# Side-chain swaps in a minibinder against a Peptoniphilaceae helix-turn-helix regulator

An arginine, set just after two glycines in a short loop, marked the site studied on this helix-turn-helix transcriptional regulator from Peptoniphilaceae. The helices on either side of the loop presented a largely hydrophobic surface bordered by charged residues.

Target sequence: MTFGEKIKTLRKERGMTQKDLAEALGLSLRTISNYETGGLRPRHDATYDALAALFHVPKTYFFTEEDAFISAAEARWGKSGAADARELVDGVIGLFAGGRLDEEDKQAVFEAIQEAYFRAKLENESKKAGGPYEQDE

Starting minibinder, 94 residues: SFEDRAVRRYDRRIRERLGRIQREISEIMTDVLREAMERGISVEEALLLVLKILGAANAGSEDKELLDELREIVPEEVVERLIEQMRRVARRRQ

Predicted starting complex, target first:
């Protein structure tokens, strides 16, 4: 589930409108709507802390494996890497919505994708930076 | 309790199966991405192609055009390994 889907699910389970959630967090209705549609993510840890406290879930509940993947790509390759990683995450979400796989199997596929992506990118960087003889090891 | 131990035993079996699936898919993707990079195809494009193939299998179908695109990039042996995983995915329930 995406961050937005998690927010929407938790909000609905509590019988809250988007306006109710916005008021509870001290945010605008537009901000909550953008969170739920995937158009925006919180910029501050304090917002994640408030969500966790409000819904009585661990803060890490809102940090999906997809978010960890995007963050790792950004740390290594900057905003361009984060954009590429997000495109892949959006592809997985769209292509694997519903269907025959349960959530555990979908997670396994996503983890395989993460591993392959990072390995290939790092291997490609090594070839460009070092040339053939630095790869004898 | 006895039921708790039985549940934990099932969980271990599931994790072992998922680990094998993850390893197999990771190896296939690694081979696809290596071949794609040698041909100047971006890592992202090659990975998206594999994702579309697996996504179709998750929806219960085999997309022959996507498989043919993959055959232009990788040896048939790699395609056959992906087809096997597609069929495992297609046999999943829920």
């Amino acid at each position: 589930m995406t961050f937005g889907e998690k927010i929407k699910t938790l909000r609905k389970e509590r019988g809250m409108t988007q306006k109710d959630l916005a008021e509870a967090l001290g945010l605008s209705l537009r901000t909550i709507s953008n969170y739920e549609t995937g158009g925006l993510r919180p910029r501050h840890d304090a917002t994640y802390d408030a969500l966790a406290a409000l819904f009585h879930v661990p803060k890490t509940y809102f940090f999906t494996e997809e978010d960890a993947f995007i963050s790792a790509a950004e740390a290594r390759w900057g905003k361009s890497g984060a954009a590429d990683a997000r495109e892949l995450v959006d592809g997985v979400i769209g292509l694997f919505a519903g269907g025959r796989l349960d959530e555990e199997d979908k997670q396994a596929v996503f983890e395989a994708i993460q591993e392959a992506y990072f390995r290939a990118k790092l291997e490609n960087e090594s070839k460009k930076a070092g040339g053939p003889y630095e790869q004898d090891e | 309790s006895f039921e708790d131990r039985a549940v934990r035993r099932y969980d271990r079996r599931i994790r072992e199966r998922l680990g094998r699936i993850q390893r197999e898919i990771s190896e296939i993707m690694t081979d696809v991405l290596r071949e794609a990079m040698e041909r100047g195809i971006s890592v992202e494009e090659a990975l998206l192609l594999v994702l579309k193939i697996l996504g179709a299998a998750n929806a219960g179908s085999e997309d022959k055009e996507l498989l043919d695109e993959l055959r232009e990039i990788v040896p048939e042996e790699v395609v056959e390994r992906l087809i096997e995983q597609m069929r495992r995915v297609a046999r999943r329930r829920q």

All structures and changes in binding were computed, not observed experimentally. Each variant was made from, and compared with, the current lead, meaning the best design up to that point. Swapped residues always belong to the binder.

## Isoleucine in place of Val89

For binding to the target, isoleucine in place of Val89 was predicted to be beneficial, and the variant became the current lead. Both side chains, on the binder's fourth helix, rested against target Leu101, where isoleucine's extra carbon may have improved the fit. The gain came although binder Arg34 lost its salt bridge to target Glu123, and target Tyr117 lost its packing with binder Val43 and hydrogen bond with binder Glu44.

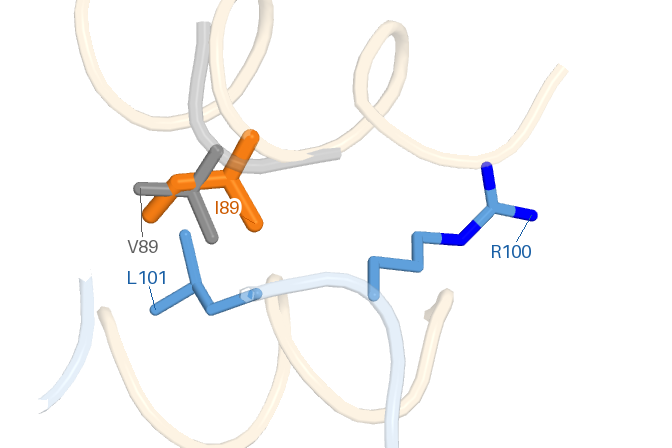
Isoleucine (orange) in place of Val89 (gray), with target Arg100 and Leu101 in blue. Here and below, any dashes link polar atoms that lie close in one sampled model; only those that persist from model to model count as bonds in the text.

## Tyrosine in place of Ile89

Once tyrosine was introduced in place of Ile89, the modelled interaction weakened greatly. No reliable bound arrangement emerged, but the bulky ring may not have fitted where isoleucine met target Leu101.

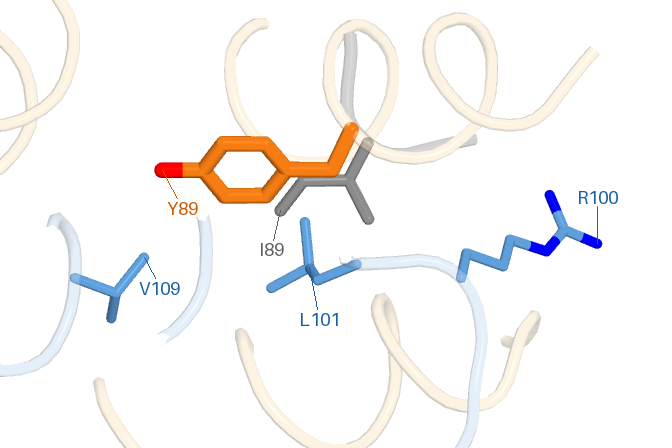
Tyrosine in place of Ile89, with target Arg100, Leu101 and Val109.

## Lysine in place of Arg13

The variant with lysine in place of Arg13 was predicted to engage the target about as strongly as the current lead, and was not kept. This first-helix position lost its salt bridge to target Glu65, and binder Thr30 its hydrogen bond to target Arg119, suggesting that neither contributed much.

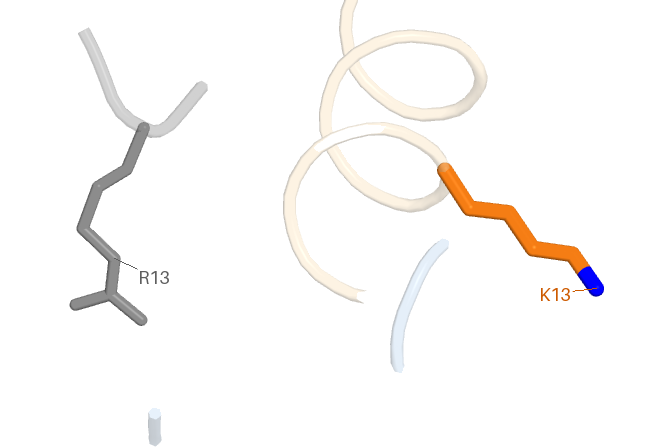
Lysine in place of Arg13, with the earlier binder overlaid on the new pose and no target residue near enough to draw.

## Leucine in place of Ile25

Leucine in place of Ile25 appeared beneficial to predicted binding and was carried forward. The first-helix side chain shifted from target Ala112 to Val109, and binder Val43 regained contact with target Tyr117. Branching farther from the backbone may have helped leucine reach the valine, and generally suits a helix.

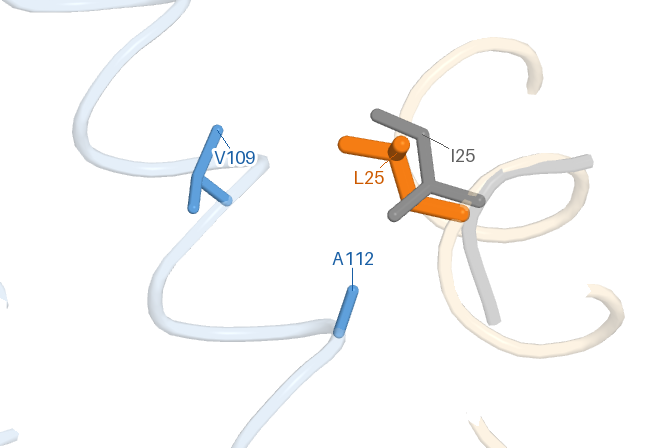
Leucine in place of Ile25, with target Val109 and Ala112.

## Isoleucine in place of Lys52

For computed binding, isoleucine in place of Lys52 was harmful, so lysine stayed. On the second helix, lysine had only grazed target Leu95, whereas isoleucine packed against it. This seemingly favorable hydrophobic contact did not explain the decline.

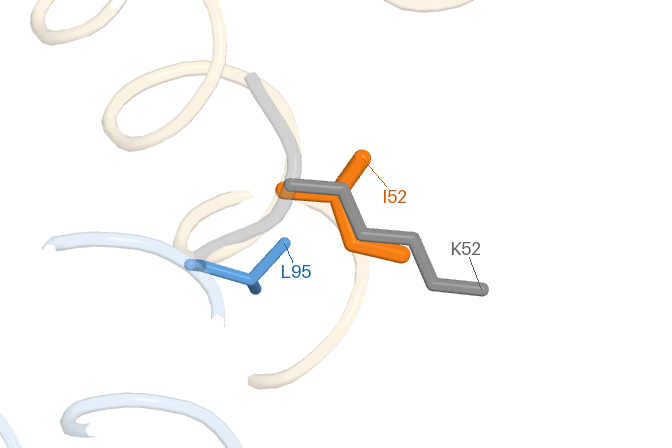
Isoleucine in place of Lys52, with target Leu95.

## Valine in place of Gln22

With valine in place of Gln22, the predicted interaction weakened. Valine preserved the first helix's packing against target Ala108, Glu111 and Ala112, but could not make glutamine's hydrogen bond to target Glu115, a plausible source of the loss.

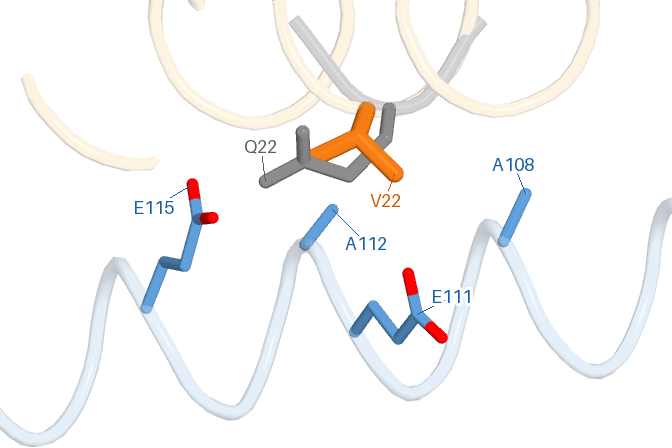
Valine in place of Gln22, with target Ala108, Glu111, Ala112 and Glu115.

## Phenylalanine in place of Leu47

The variant with phenylalanine in place of Leu47 was expected to bind far less strongly than the current lead. Leucine had reached from the second helix to target Leu88 and Tyr117. The variant could not be placed with confidence, perhaps because a rigid ring crowded that space.

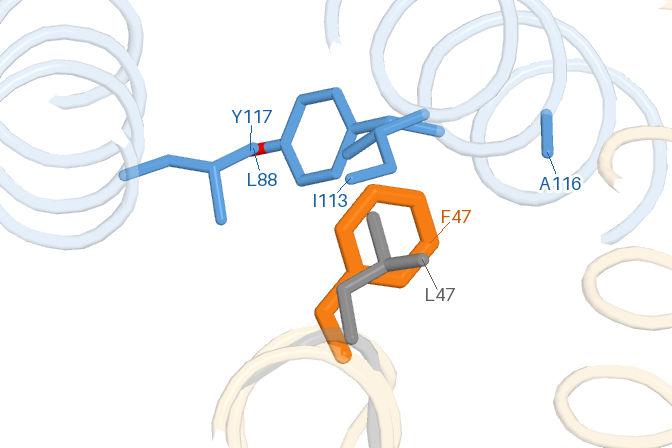
Phenylalanine in place of Leu47, with target Leu88, Ile113, Ala116 and Tyr117.

## Tyrosine in place of Glu44

Tyrosine in place of Glu44 appeared highly detrimental to modelled binding. The second-helix glutamate had lain against target Tyr117 and the like-charged Asp84, and formed a salt bridge with target Lys121. Tyrosine's bulk may have been the difficulty, although the new complex was too uncertain to tell.

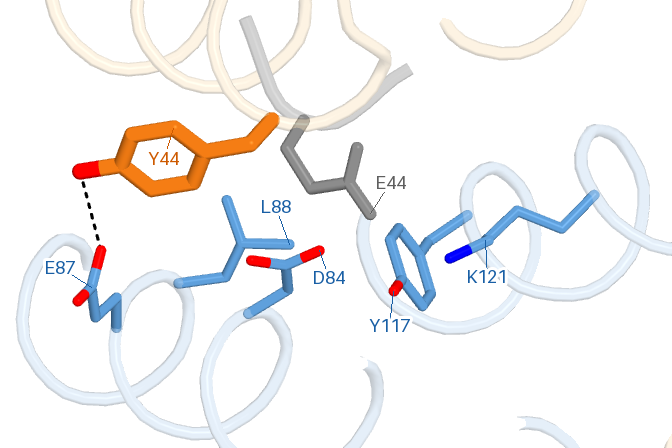
Tyrosine in place of Glu44, with target Asp84, Tyr117 and Lys121 among the residues drawn.

## Glutamine in place of Ile89

For predicted binding, glutamine in place of Ile89 was very harmful, leaving no dependable pose. In the current lead, isoleucine touched both Arg100 and Leu101 of the target loop. A polar amide was probably a poor substitute for that nonpolar packing.

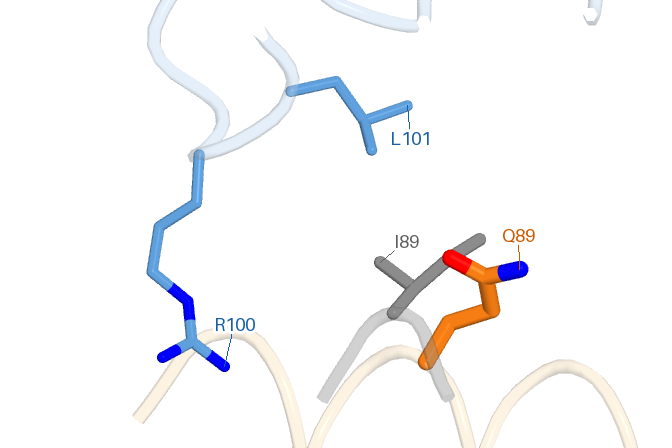
Glutamine in place of Ile89, with target Arg100 and Leu101.

## Glutamate in place of Ala57

Once glutamate stood in place of Ala57, the computed interaction weakened. The second-helix alanine had scarcely reached target Arg100. Glutamate formed a salt bridge with it, but the backbone of binder Ala90 lost its hydrogen bond to the same arginine. The new charge pair may have competed with a more useful contact.

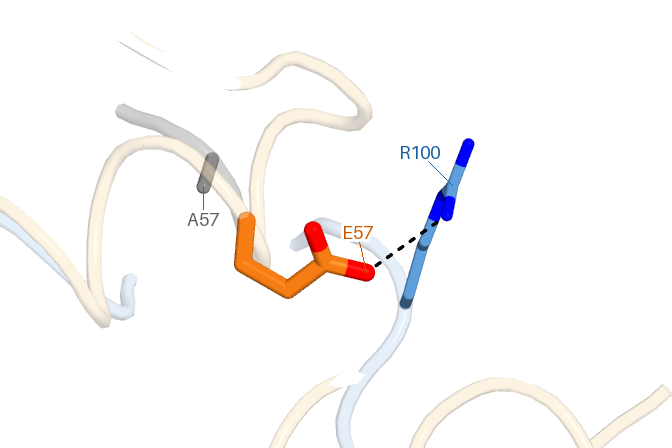
Glutamate in place of Ala57, with target Arg100.

## Aspartate in place of Leu47

The variant with aspartate in place of Leu47 was predicted to engage the target much less strongly than the current lead. Its position on the target was unresolved. Burying a short, charged side chain where leucine had met target Leu88 and Tyr117 would probably have been costly.

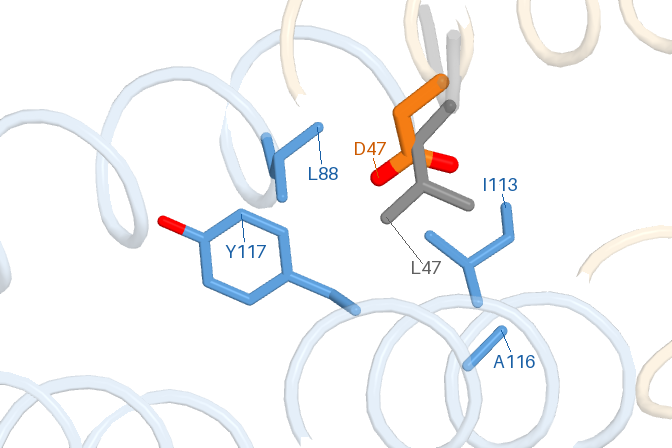
Aspartate in place of Leu47, with target Leu88, Ile113, Ala116 and Tyr117.

## Methionine in place of Arg17 and alanine in place of Leu25

Methionine in place of Arg17, together with alanine in place of Leu25, appeared severely detrimental to predicted binding. On the first helix, arginine's salt bridge to target Asp105 gave way to methionine packing against target Glu111, while alanine lost leucine's contact with target Val109. Either loss could have mattered, and neither swap was tried alone.

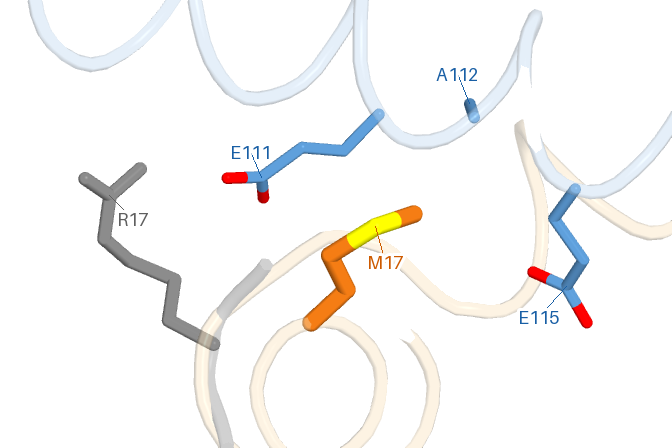
Methionine in place of Arg17, with the earlier binder overlaid on the new pose beside target Glu111, Ala112 and Glu115.

## Phenylalanine in place of Leu51

For modelled binding, phenylalanine in place of Leu51 was very harmful. The second-helix leucine had nestled among target Val92, Phe96 and Ile113. No trustworthy complex emerged with the ring, suggesting that this hydrophobic patch had little spare room.

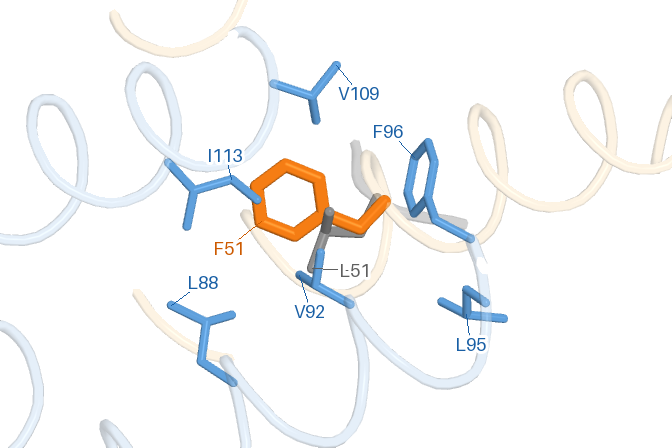
Phenylalanine in place of Leu51, with target residues including Val92, Phe96 and Ile113.

## Valine in place of Leu25 and glutamine in place of Met29

With valine in place of Leu25 and glutamine in place of Met29, the predicted interaction weakened sharply and the pose became uncertain. Leucine had covered target Val109, and methionine target Ala112, Ile113 and Ala116. Shortening one side chain and making the other polar probably disrupted this hydrophobic stretch, but their effects could not be separated.

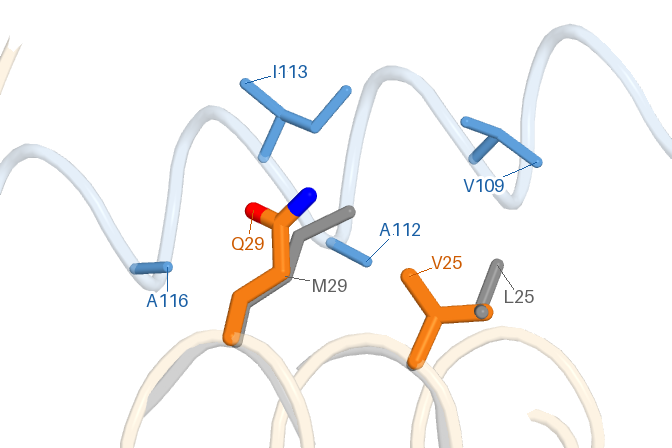
Valine in place of Leu25 and glutamine in place of Met29, with target Val109, Ala112, Ile113 and Ala116.

## Asparagine in place of Glu44

The variant with asparagine in place of Glu44 was predicted to engage the target more strongly than the current lead, and replaced it. Asparagine gave up the contacts with target Lys121 and Tyr117, but hydrogen-bonded to target Glu87 and the Asp84 backbone while packing against Asp84 and Leu88. A small neutral amide probably relieved charge repulsion without tyrosine's bulk.

Elsewhere, binder Leu47 and Lys52 gained packing with target Ile113 and Leu95, respectively, while binder Met37 and Val43 lost theirs with target Ala120 and Lys121.

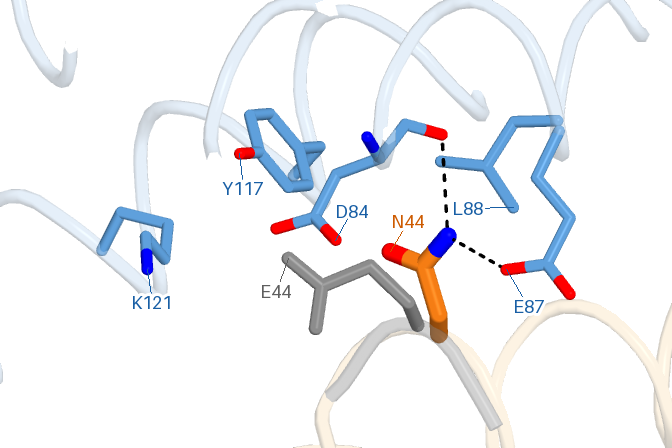
Asparagine in place of Glu44, with target Asp84, Glu87, Leu88, Tyr117 and Lys121.

## Lysine in place of Arg93

Lysine in place of Arg93 appeared inconsequential for computed binding and was not adopted. Arginine in the binder's tail had leaned on target Arg100, which lysine only brushed, and binder Thr30 again lost its hydrogen bond to target Arg119. Both contacts seemed dispensable.

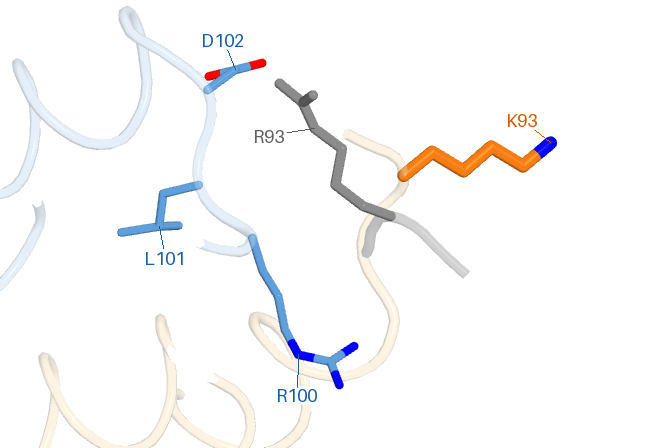
Lysine in place of Arg93, with target Arg100, Leu101 and Asp102.

## Leucine in place of Ile89

For binding to the target, leucine in place of Ile89 was predicted to be harmful. Leucine still met target Leu101 but touched Asp105 instead of Arg100, and binder Ala90 lost its backbone hydrogen bond to that arginine. The same bond had disappeared with glutamate in place of Ala57, supporting the inference that it mattered.

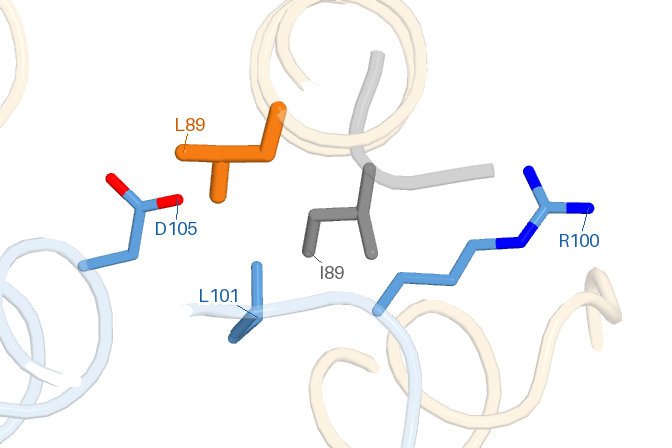
Leucine in place of Ile89, with target Arg100, Leu101 and Asp105.

## Lysine in place of Glu3 and phenylalanine in place of Ile21

Once lysine was introduced in place of Glu3 and phenylalanine in place of Ile21, the modelled interaction strengthened, and both first-helix swaps were kept. Isoleucine had touched target Ala108, whereas the ring also covered Asp105 and Val109. Binder Leu18 gained packing with target Glu104 and Asp105, as did binder Arg92 with target Arg100. Position 3 made no lasting target contact in either form. Broader packing was a plausible explanation, but neither swap could be credited alone.

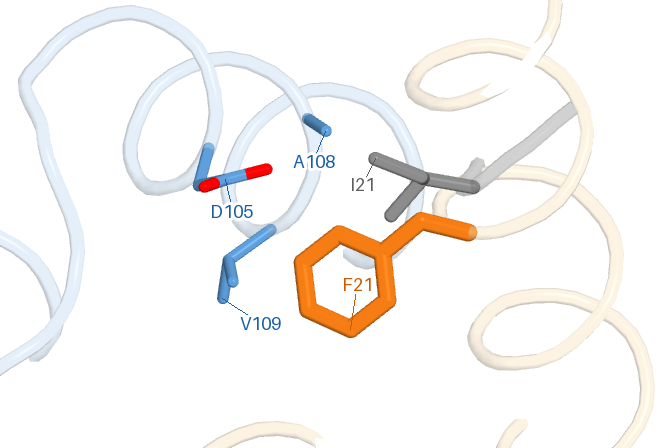
Phenylalanine in place of Ile21, with target Asp105, Ala108 and Val109.

## The resulting design and the target's preferences

The best design overall carried Lys3, Phe21, Leu25, Asn44 and Ile89. It was predicted to bind far better than the starting design, with a confidently modelled interface.

Final sequence: SFKDRAVRRYDRRIRERLGRFQRELSEIMTDVLREAMERGISVNEALLLVLKILGAANAGSEDKELLDELREIVPEEVVERLIEQMRRIARRRQ

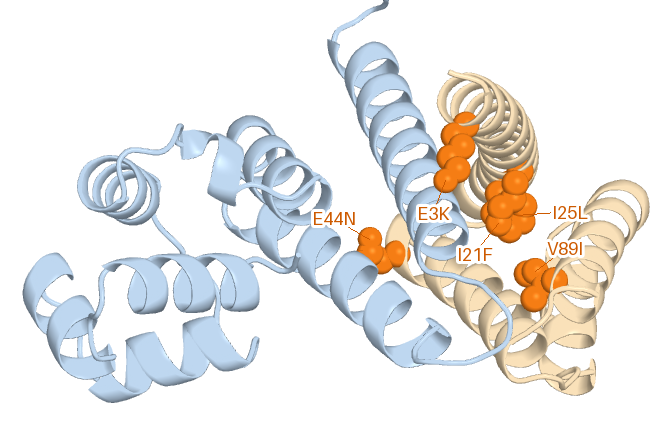
The whole final complex, with the target pale blue, the binder pale orange and side chains that differ from the start as orange spheres.

The predictions favored a hydrophobic center, with binder Leu25 and Met29 against target Val109, Ala112, Ile113 and Ala116, and binder Leu47 and Leu51 against target Leu88, Val92, Phe96, Ile113 and Tyr117. Binder Phe21, tried only alongside Lys3, extended this surface. At the acidic borders they favored hydrogen-bonding amides: binder Gln22 for target Glu115, and binder Asn44 for target Asp84 and Glu87. At the target's arginine loop, they preferred isoleucine at binder position 89, with hydrogen bonds from binder Asn58 and the Ala90 backbone intact.

The predictions disfavored aromatic rings at binder positions 44, 47, 51 and 89, acidic residues at 47 and 57, glutamine or leucine at 89, valine at 22, isoleucine at 52, and both paired swaps that shortened Leu25. On the whole, they rewarded a well-fitting side chain more reliably than an added salt bridge or greater hydrophobicity alone.